# A nanobody against bacterial glutaredoxin 2

Target, glutaredoxin 2: MKILYFKNDTCSVCKAIFPKIGNIAKQYDVNLEVIDVVKNPEVAGQKLIFTVPTIVFLEKGIELKRFSRNFSILEVQDFIERYNKIMSK

Starting nanobody: DVQLQESGGGLVQAGGSLRLSCAASGSISSFTVMGWWRQAPGKEREFVARIIGRRITDLADSVKGRFTISIDSAENTLALQMNRLKPEDTAVYYCFAFNDDDYWGQGTQVTVSS

Modelled complex:
Amino acid sequence: MKILYFKNDTCSVCKAIFPKIGNIAKQYDVNLEVIDVVKNPEVAGQKLIFTVPTIVFLEKGIELKRFSRNFSILEVQDFIERYNKIMSK
Amino acid sequence: DVQLQESGGGLVQAGGSLRLSCAASGSISSFTVMGWWRQAPGKEREFVARIIGRRITDLADSVKGRFTISIDSAENTLALQMNRLKPEDTAVYYCFAFNDDDYWGQGTQVTVSS
């Protein structure tokens, strides 16, 4: 599982969320890729990123879930735990 | 809401085959992950097979080469083809589906006699 985190440099919510997402990625041993939508408009366009921050979860290139607009870090953490439970062996 | 119903379980001799089906009450295309888990008496539930994004299959090492997972979008069903069955495959088999919520079937008994 991989996390894409879409942000820009003027987004105050992005700055507040970033350390929390970093901690979650470390806690659950999940690969985190940070994408600046201003520097990478083609990536943002291909993924249909209309707002920041946006969190996208991928499994082998397949989108599992995204969080944008009104979400909490607890919802993100809950999704990871649910997914890891069903992907366990 | 969505309900999953397994069918196709039963008694079979070792070396035989069974095909399990899982019917969904909602559109099966809405699930990001679907699959099968099993639980033998006195054991914890264990992973058997899953399909991710209707494309990527993953199978437990103990069933690779013997079991096949597939989706029939027209019948709105998930299938598990089980070949070369062993007594160790004896268990209750559960269908599962995952999206914003988790869904589990009631289970179907598979019994493999030696």

The site combines a helical surface of the target (Phe79, Arg82, Tyr83, Ile86, Met87), a strand region (Glu59, Ile62, Glu63, Leu64, Lys65) and the loop residues Lys60 and Lys89. The nanobody's CDR3 loop lies mainly against the helix, CDR1 reaches both helix and strand, and CDR2 stretches from the strand region to the target's tail. Numbering is sequential along each chain, not by an antibody scheme.

All structures and binding effects here are computed, and nothing has been measured. Every change is made in the nanobody, and each mutant is built from and compared with the incumbent, the best design so far.

## The helix and the target's tail

Q: What happens with Val33→Leu in CDR1, Asp58→Pro in CDR2 and Phe98→Thr in CDR3?

A: The mutant ranks far lower, and cannot be placed reliably on the target. In the incumbent, Val33 rests against the target's Ile86, Asp58 forms a salt bridge with Lys89, and Phe98 covers Phe79, Arg82, Tyr83 and Ile86. Threonine offers much less nonpolar surface than a ring and proline has no charge, but the blame cannot be divided.

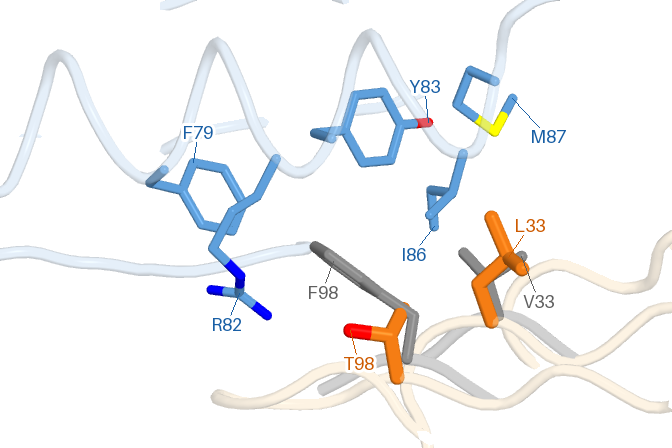
Phe98→Thr and Val33→Leu, overlaid on the incumbent's pose near Phe79, Tyr83 and Ile86, with old side chains gray, new ones orange and target residues blue. Throughout, dashed lines are the polar contacts of just the one model drawn; the text counts only contacts that most of the models share.

Q: What does Asp58→Pro do alone?

A: Predicted binding is much weaker, again without a dependable pose. Proline cannot pair with the target's Lys89, and it also constrains the backbone. Either effect could explain why this change is damaging by itself.

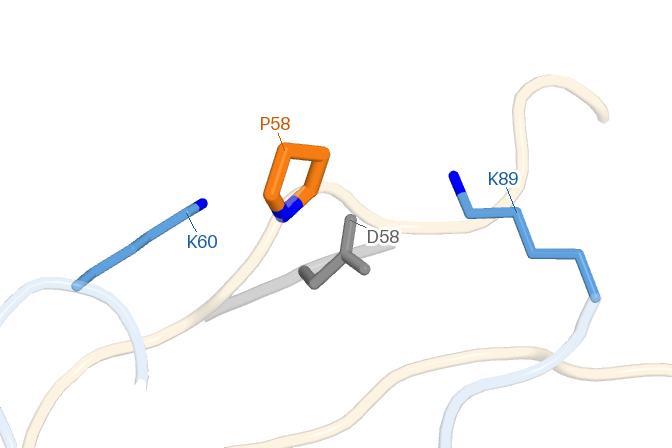
Asp58→Pro, overlaid on the incumbent's pose near the target's Lys60 and Lys89.

Q: How does CDR3 respond to Phe98→Ile, Asp101→Asn and Asp102→Glu?

A: Predicted affinity is far lower, and the binding geometry becomes uncertain. Asp101 only grazes the target's Arg82, whereas Asp102 forms a salt bridge with it. Glutamate keeps that charge at a longer reach, and isoleucine keeps the hydrophobicity of Phe98 without its flat face. Preserving chemical class at those two positions does not protect this combination.

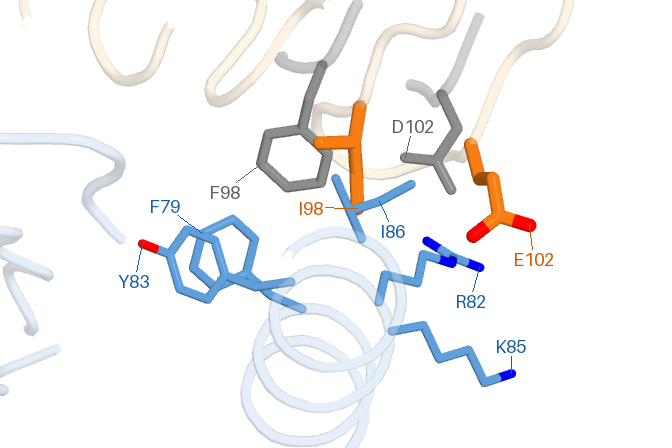
Phe98→Ile and Asp102→Glu beside the target's Phe79, Arg82, Tyr83, Lys85 and Ile86.

Q: What about Arg50→Ser in CDR2, with Phe98→His and Asp101→Glu?

A: This mutant ranks far lower, with no trustworthy placement. Arg50 hydrogen-bonds to the target's backbone at Ile86, Met87 and Ser88, probably beyond serine's reach. Histidine retains a ring at 98, but a smaller, more polar one that may suit the helix less well. No single change is isolated.

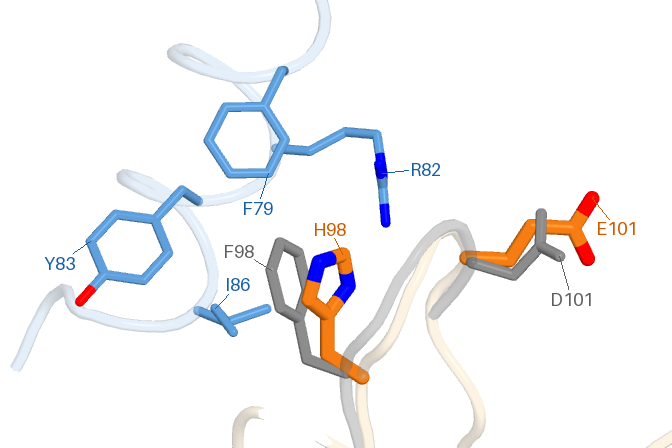
Phe98→His and Asp101→Glu, overlaid on the incumbent's pose near the target's Phe79, Arg82, Tyr83 and Ile86.

## Between helix and strand

Q: What follows from Thr32→Ile and Val33→Ile in CDR1, together with Asp101→Ser?

A: The modelled interface improves, and this mutant becomes the incumbent. Thr32 meets only the target's Leu64, while Ile32 also reaches Lys65 and Phe79, spanning strand and helix. Residue 33 shifts from Ile86 to Tyr83 and Met87, and Ser101 makes a backbone hydrogen bond to Arg82.

Elsewhere, the nanobody's Ile52 gains Leu64 and Met87, its Ile56 gains Glu59, and Arg50 loses its bond to Ser88. Fuller hydrophobic packing is a plausible cause, though the credit belongs to the changes jointly.

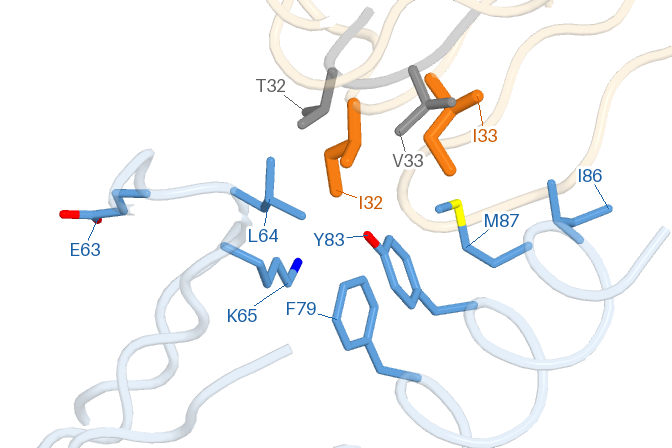
Thr32→Ile and Val33→Ile among the target's Leu64, Lys65, Phe79, Tyr83, Ile86 and Met87.

Q: How does Arg50→Val fare in CDR2?

A: Predicted affinity is higher, so Val50 is carried forward. Arginine's hydrogen bonds to the backbone of the target's Ile86 and Met87 disappear, and valine merely brushes Lys89. The nanobody's Phe98 also loses Tyr83, and its Asn99 loses a backbone bond to Arg82. These contacts do not explain the gain. Possibly, confining a bulky charge near Lys89 costs more than its bonds repay.

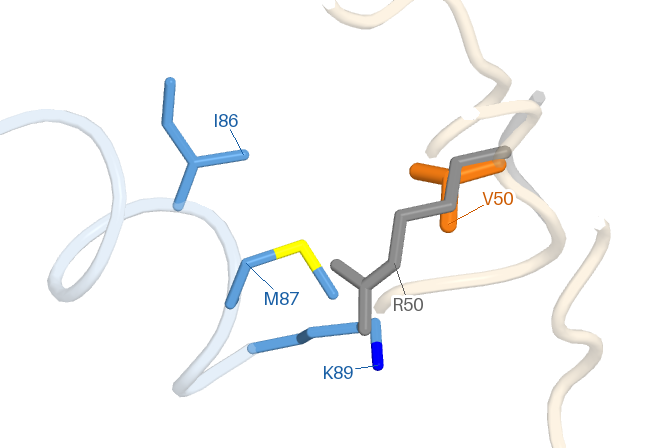
Arg50→Val near the target's Ile86, Met87 and Lys89.

Q: What is the effect of Ile56→Glu, also in CDR2?

A: The mutant ranks far lower. Ile56 lies across the target's Glu59, Lys60 and Ile62. Glutamate gains a salt bridge with Lys60 but gives up the other neighbours, and the nanobody's Ile52 loses Leu64. An exposed ion pair seems a poor trade for nonpolar coverage, and Glu59 may repel the new charge.

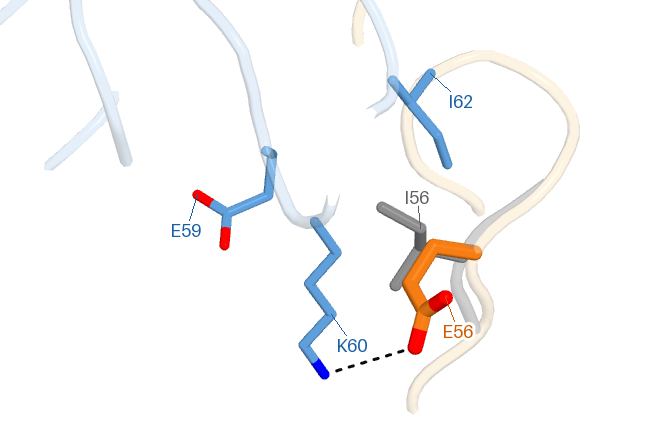
Ile56→Glu beside the target's Glu59, Lys60 and Ile62.

Q: What does Ile33→Trp do in CDR1?

A: The modelled interface deteriorates sharply, leaving no credible pose. In the present incumbent, Ile33 sits against the target's Tyr83 and Ile86. Tryptophan is also hydrophobic, but its rigid double ring is probably too large for the space.

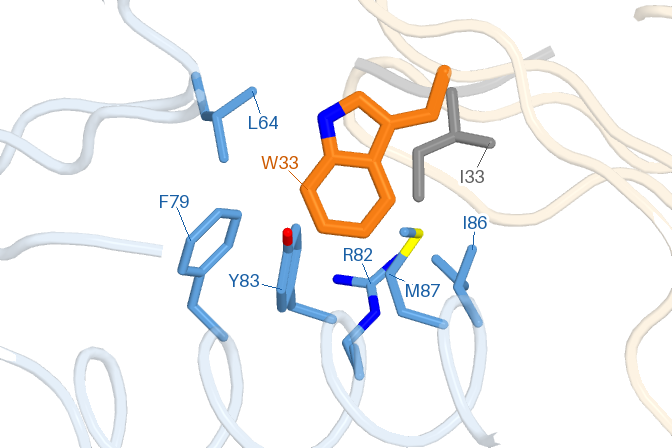
Ile33→Trp among the target's Leu64, Phe79, Tyr83, Ile86 and Met87.

## The edges of the site

Q: What happens with Asp58→Gly in CDR2?

A: Predicted binding is much weaker. The salt bridge to the target's Lys89 is gone, and glycine makes no lasting contact. Proline and glycine both remove the charge, which suggests that the ion pair matters. Both also alter backbone flexibility, so a structural role for Asp58 remains possible.

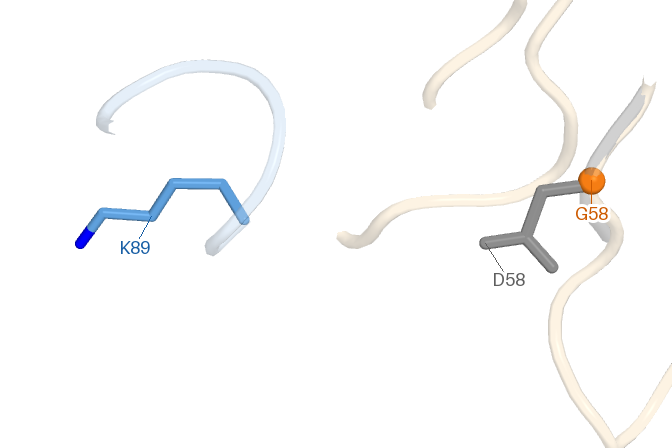
Asp58→Gly near the target's Lys89.

Q: And with Ser29→Asn in CDR1?

A: The mutant ranks about level, and the incumbent stays. Neither side chain touches the target consistently, so exchanging one small polar residue for another presumably has little to alter.

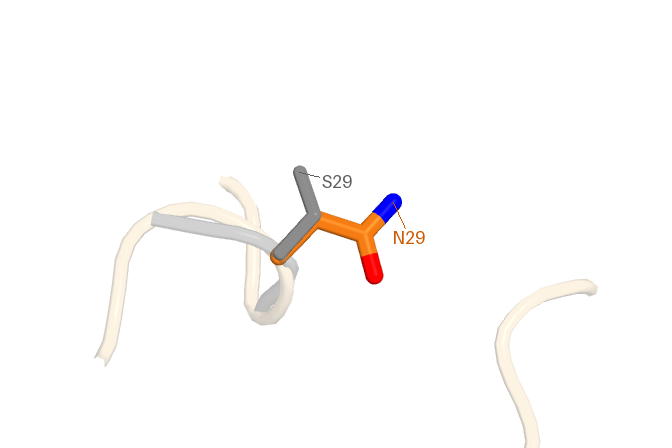
Ser29→Asn, with no target residue near enough to be drawn.

## The strand and its neighbours

Q: How do Ile32→Phe, Ile56→Tyr and Asp100→Phe work together, one in each CDR?

A: Predicted affinity is far lower, and the pose cannot be trusted. Ile32 fits against the target's Leu64, Lys65 and Phe79, and Ile56 against Glu59, Lys60 and Ile62; rings may crowd either spot. Phenylalanine at 100 also cannot form aspartate's salt bridge with Lys65. Any of these could be responsible.

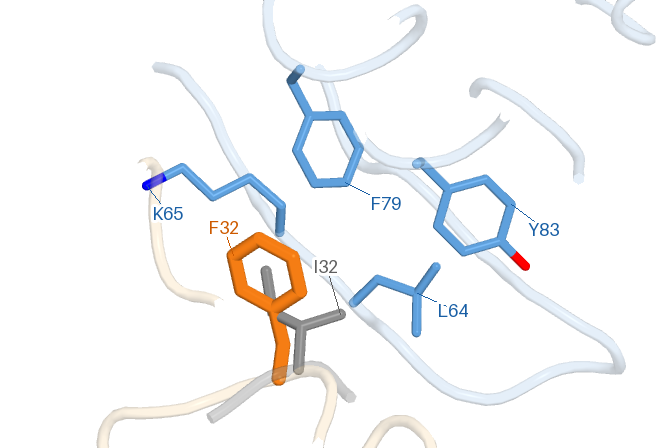
Ile32→Phe beside the target's Leu64, Lys65, Phe79 and Tyr83.

Q: What comes of Ile52→Trp in CDR2, with Phe98→Lys and Ser101→Tyr in CDR3?

A: The mutant ranks far lower, with no well-defined placement. Ile52 lies against the target's Leu64 and Met87, where tryptophan may not fit. Lysine at 98 would replace a ring with a positive charge beside Arg82. Ser101 by now only skims Arg82, making it a less obvious suspect, though none is tested separately here.

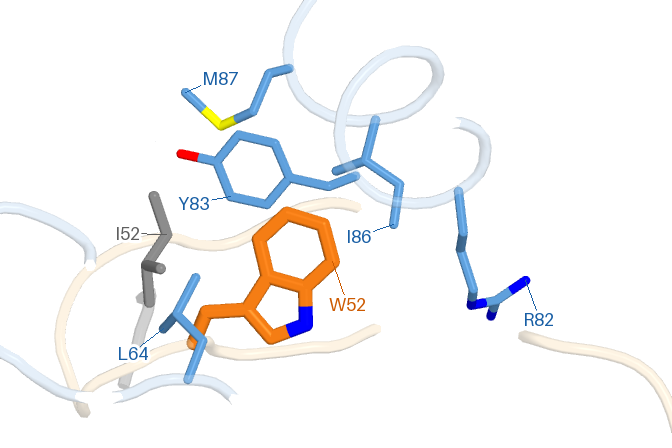
Ile52→Trp near the target's Leu64, Tyr83, Ile86 and Met87.

Q: What does Gly53→Arg do in CDR2?

A: Predicted binding is stronger, and this mutant takes over as incumbent. Glycine hardly reaches the target's Ile62 and Leu64. Arginine lies along both and hydrogen-bonds to the backbone of Glu63 and Leu64, while the nanobody's Ile52 gives up Leu64. A long aliphatic stem ending in hydrogen-bond donors appears well matched to a strand that offers hydrophobic side chains and accessible carbonyls.

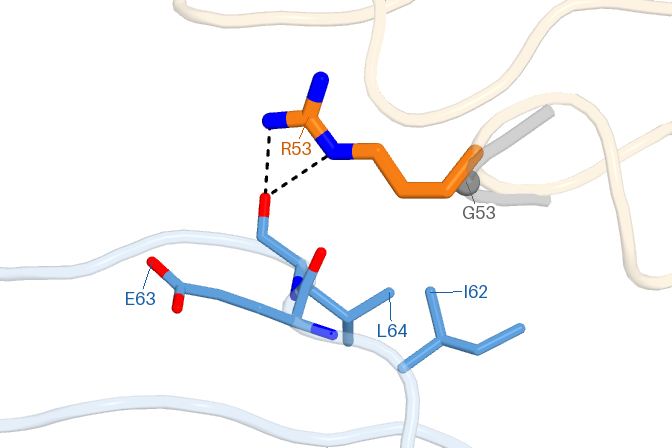
Gly53→Arg along the target's Ile62, Glu63 and Leu64.

## The helix face

Q: How does Ser101→Leu fare in CDR3?

A: Predicted affinity is essentially unchanged, and Ser101 is kept. Both residues have only glancing contact with the target's Arg82, so the added hydrophobic surface probably finds little to bury.

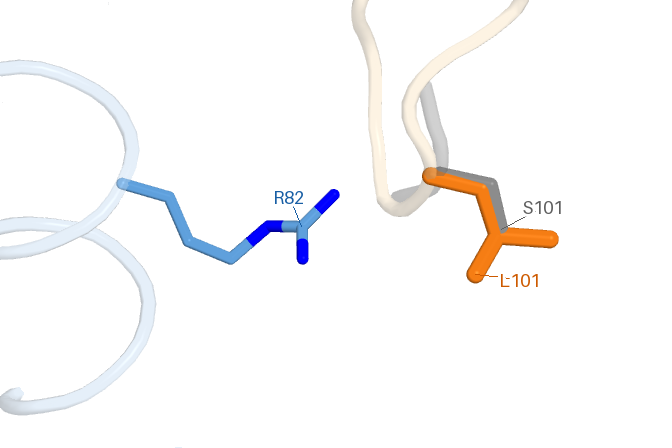
Ser101→Leu near the target's Arg82.

Q: What happens on reverting with Ile33→Val?

A: The mutant ranks about the same, and the incumbent keeps Ile33. Valine holds the target's Tyr83 but lets go of Ile86. Either compact, branched residue seems adequate, which hints that the earlier CDR1 and CDR3 combination owed little to position 33, although the background has since changed.

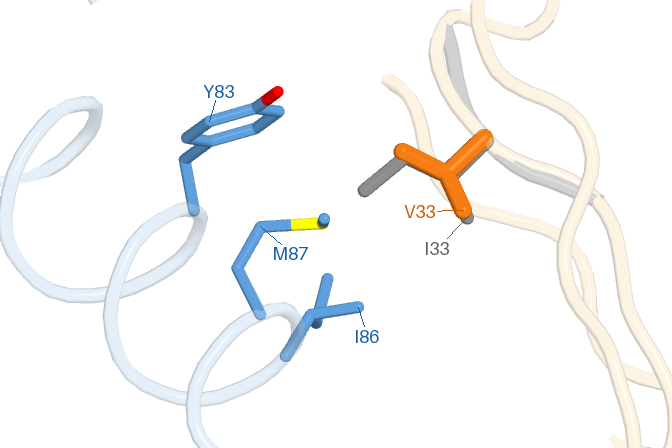
Ile33→Val beside the target's Tyr83, Ile86 and Met87.

Q: What is the effect of Phe98→Val in CDR3?

A: The modelled interface deteriorates greatly, and no reliable pose remains. Phe98 spans the target's Phe79, Arg82 and Ile86, a stretch valine is probably too small to cover. This single change isolates the position, and agrees with the low ranking of every combination that replaces the ring.

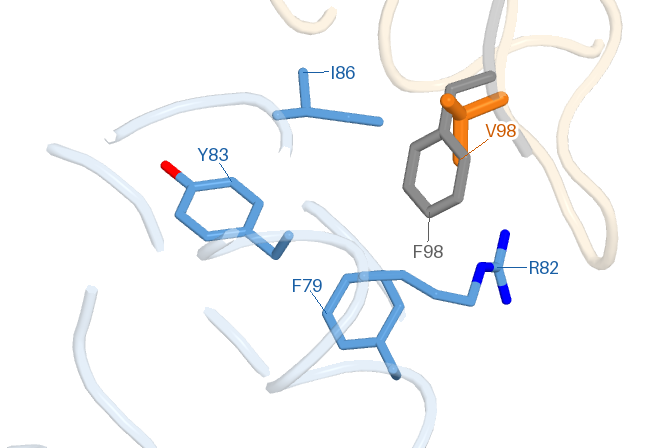
Phe98→Val against the target's Phe79, Arg82, Tyr83 and Ile86.

Q: What about Ile33→Glu, Asp100→Gly and Ser101→Phe?

A: Predicted binding is far weaker, with the placement unresolved. Glutamate would bring a charge against the target's Tyr83 and Ile86, while glycine removes the salt bridge to Lys65 and may loosen CDR3. Position 101 accepts leucine, so it is the less likely cause, but phenylalanine there is untested alone.

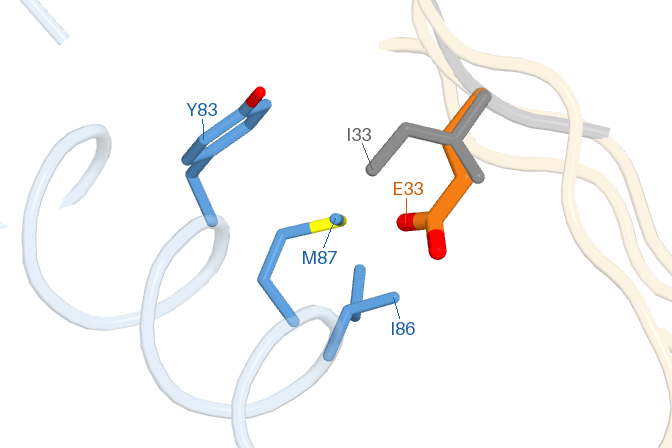
Ile33→Glu, overlaid on the incumbent's pose near the target's Tyr83, Ile86 and Met87.

## CDR2 across strand and helix

Q: What does Arg53→Leu do?

A: Predicted affinity is much lower. Leucine still rests on the target's Ile62 and Leu64, but the hydrogen bonds to the backbone of Glu63 and Leu64 vanish, and the nanobody's Ile32 loses Lys65. Since the packing at 53 survives, arginine's polar tip probably supplies much of its value.

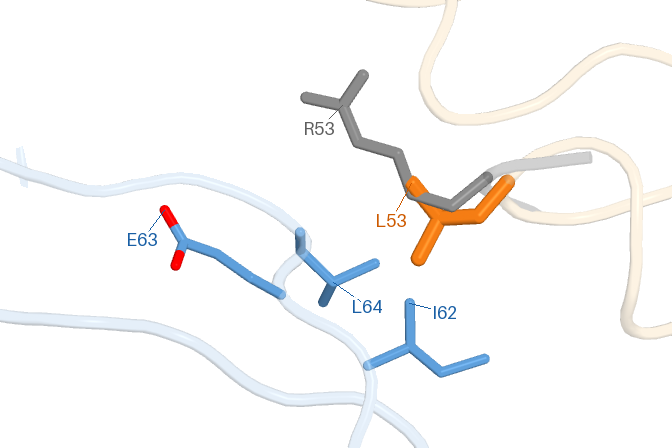
Arg53→Leu along the target's Ile62, Glu63 and Leu64.

Q: How do Ile33→Leu, Ile52→Lys and Phe96→Tyr fare together?

A: The mutant ranks lower, and the incumbent stands. Leu33 leaves the target's Tyr83 and Ile86 and only brushes Met87. Lys52 keeps Met87, adding a salt bridge with Glu59 and a hydrogen bond to Tyr83. In CDR3, Tyr96 stays on Ile86, Phe98 trades Ile86 for Tyr83, and Asn99 regains its backbone bond to Arg82. The new polar contacts may fail to repay the lost packing around Ile86, but the changes cannot be judged individually.

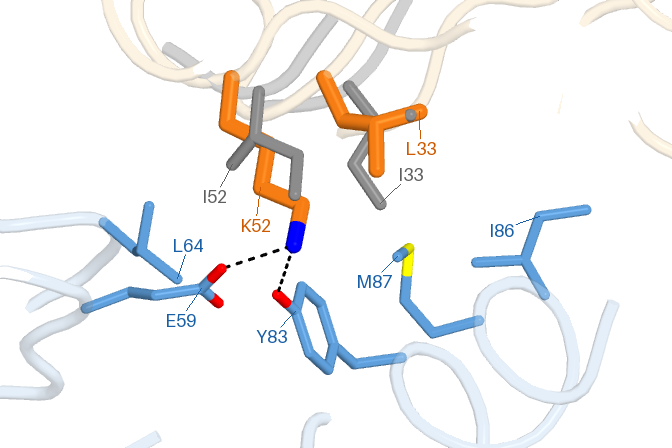
Ile52→Lys and Ile33→Leu near the target's Glu59, Tyr83, Ile86 and Met87.

## What this target wants from a binder

The best design carries Thr32→Ile, Val33→Ile, Arg50→Val, Gly53→Arg and Asp101→Ser. It ranks far higher than the starting nanobody, and its interface is predicted with confidence.

Its sequence is: DVQLQESGGGLVQAGGSLRLSCAASGSISSFIIMGWWRQAPGKEREFVAVIIRRRITDLADSVKGRFTISIDSAENTLALQMNRLKPEDTAVYYCFAFNDSDYWGQGTQVTVSS

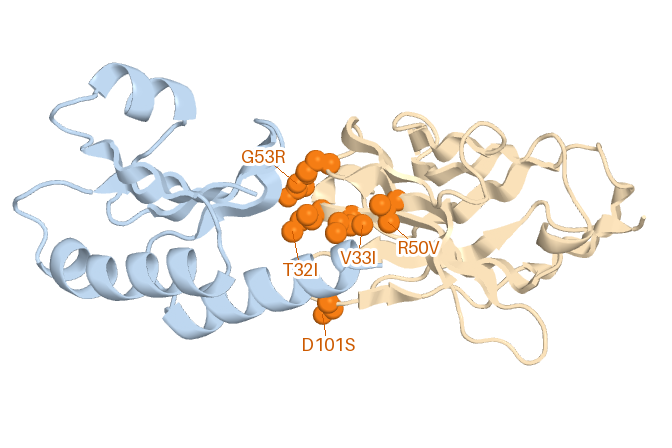
The whole final complex, with the target pale blue, the nanobody pale orange and side chains that differ from the start as orange spheres.

On the helix, the predictions favor phenylalanine at nanobody position 98, covering the target's Phe79, Arg82 and Ile86, with Phe96 alongside on Ile86. Position 33 suits isoleucine or valine against Tyr83. Ile32 links helix to strand, although its contribution is never isolated.

Along the strand, they favor Arg53, which combines packing with hydrogen bonds to the target's backbone, and nonpolar Ile56 beside Ile62. Valine is preferred to arginine at 50, while positions 29 and 101 tolerate the single substitutions tried.

Acidic side chains face the target's positive charges, Asp100 pairing with Lys65 and Asp102 with Arg82, though neither is changed alone. Asp58 is also worth keeping: both replacements rank far lower, even though its salt bridge to Lys89 is not among the final model's contacts.

The predictions argue against shrinking 98, placing tryptophan at 33, putting glutamate at 56, or stripping the polar tip from 53. A new salt bridge does not guarantee higher predicted affinity here when hydrophobic packing is lost along with it.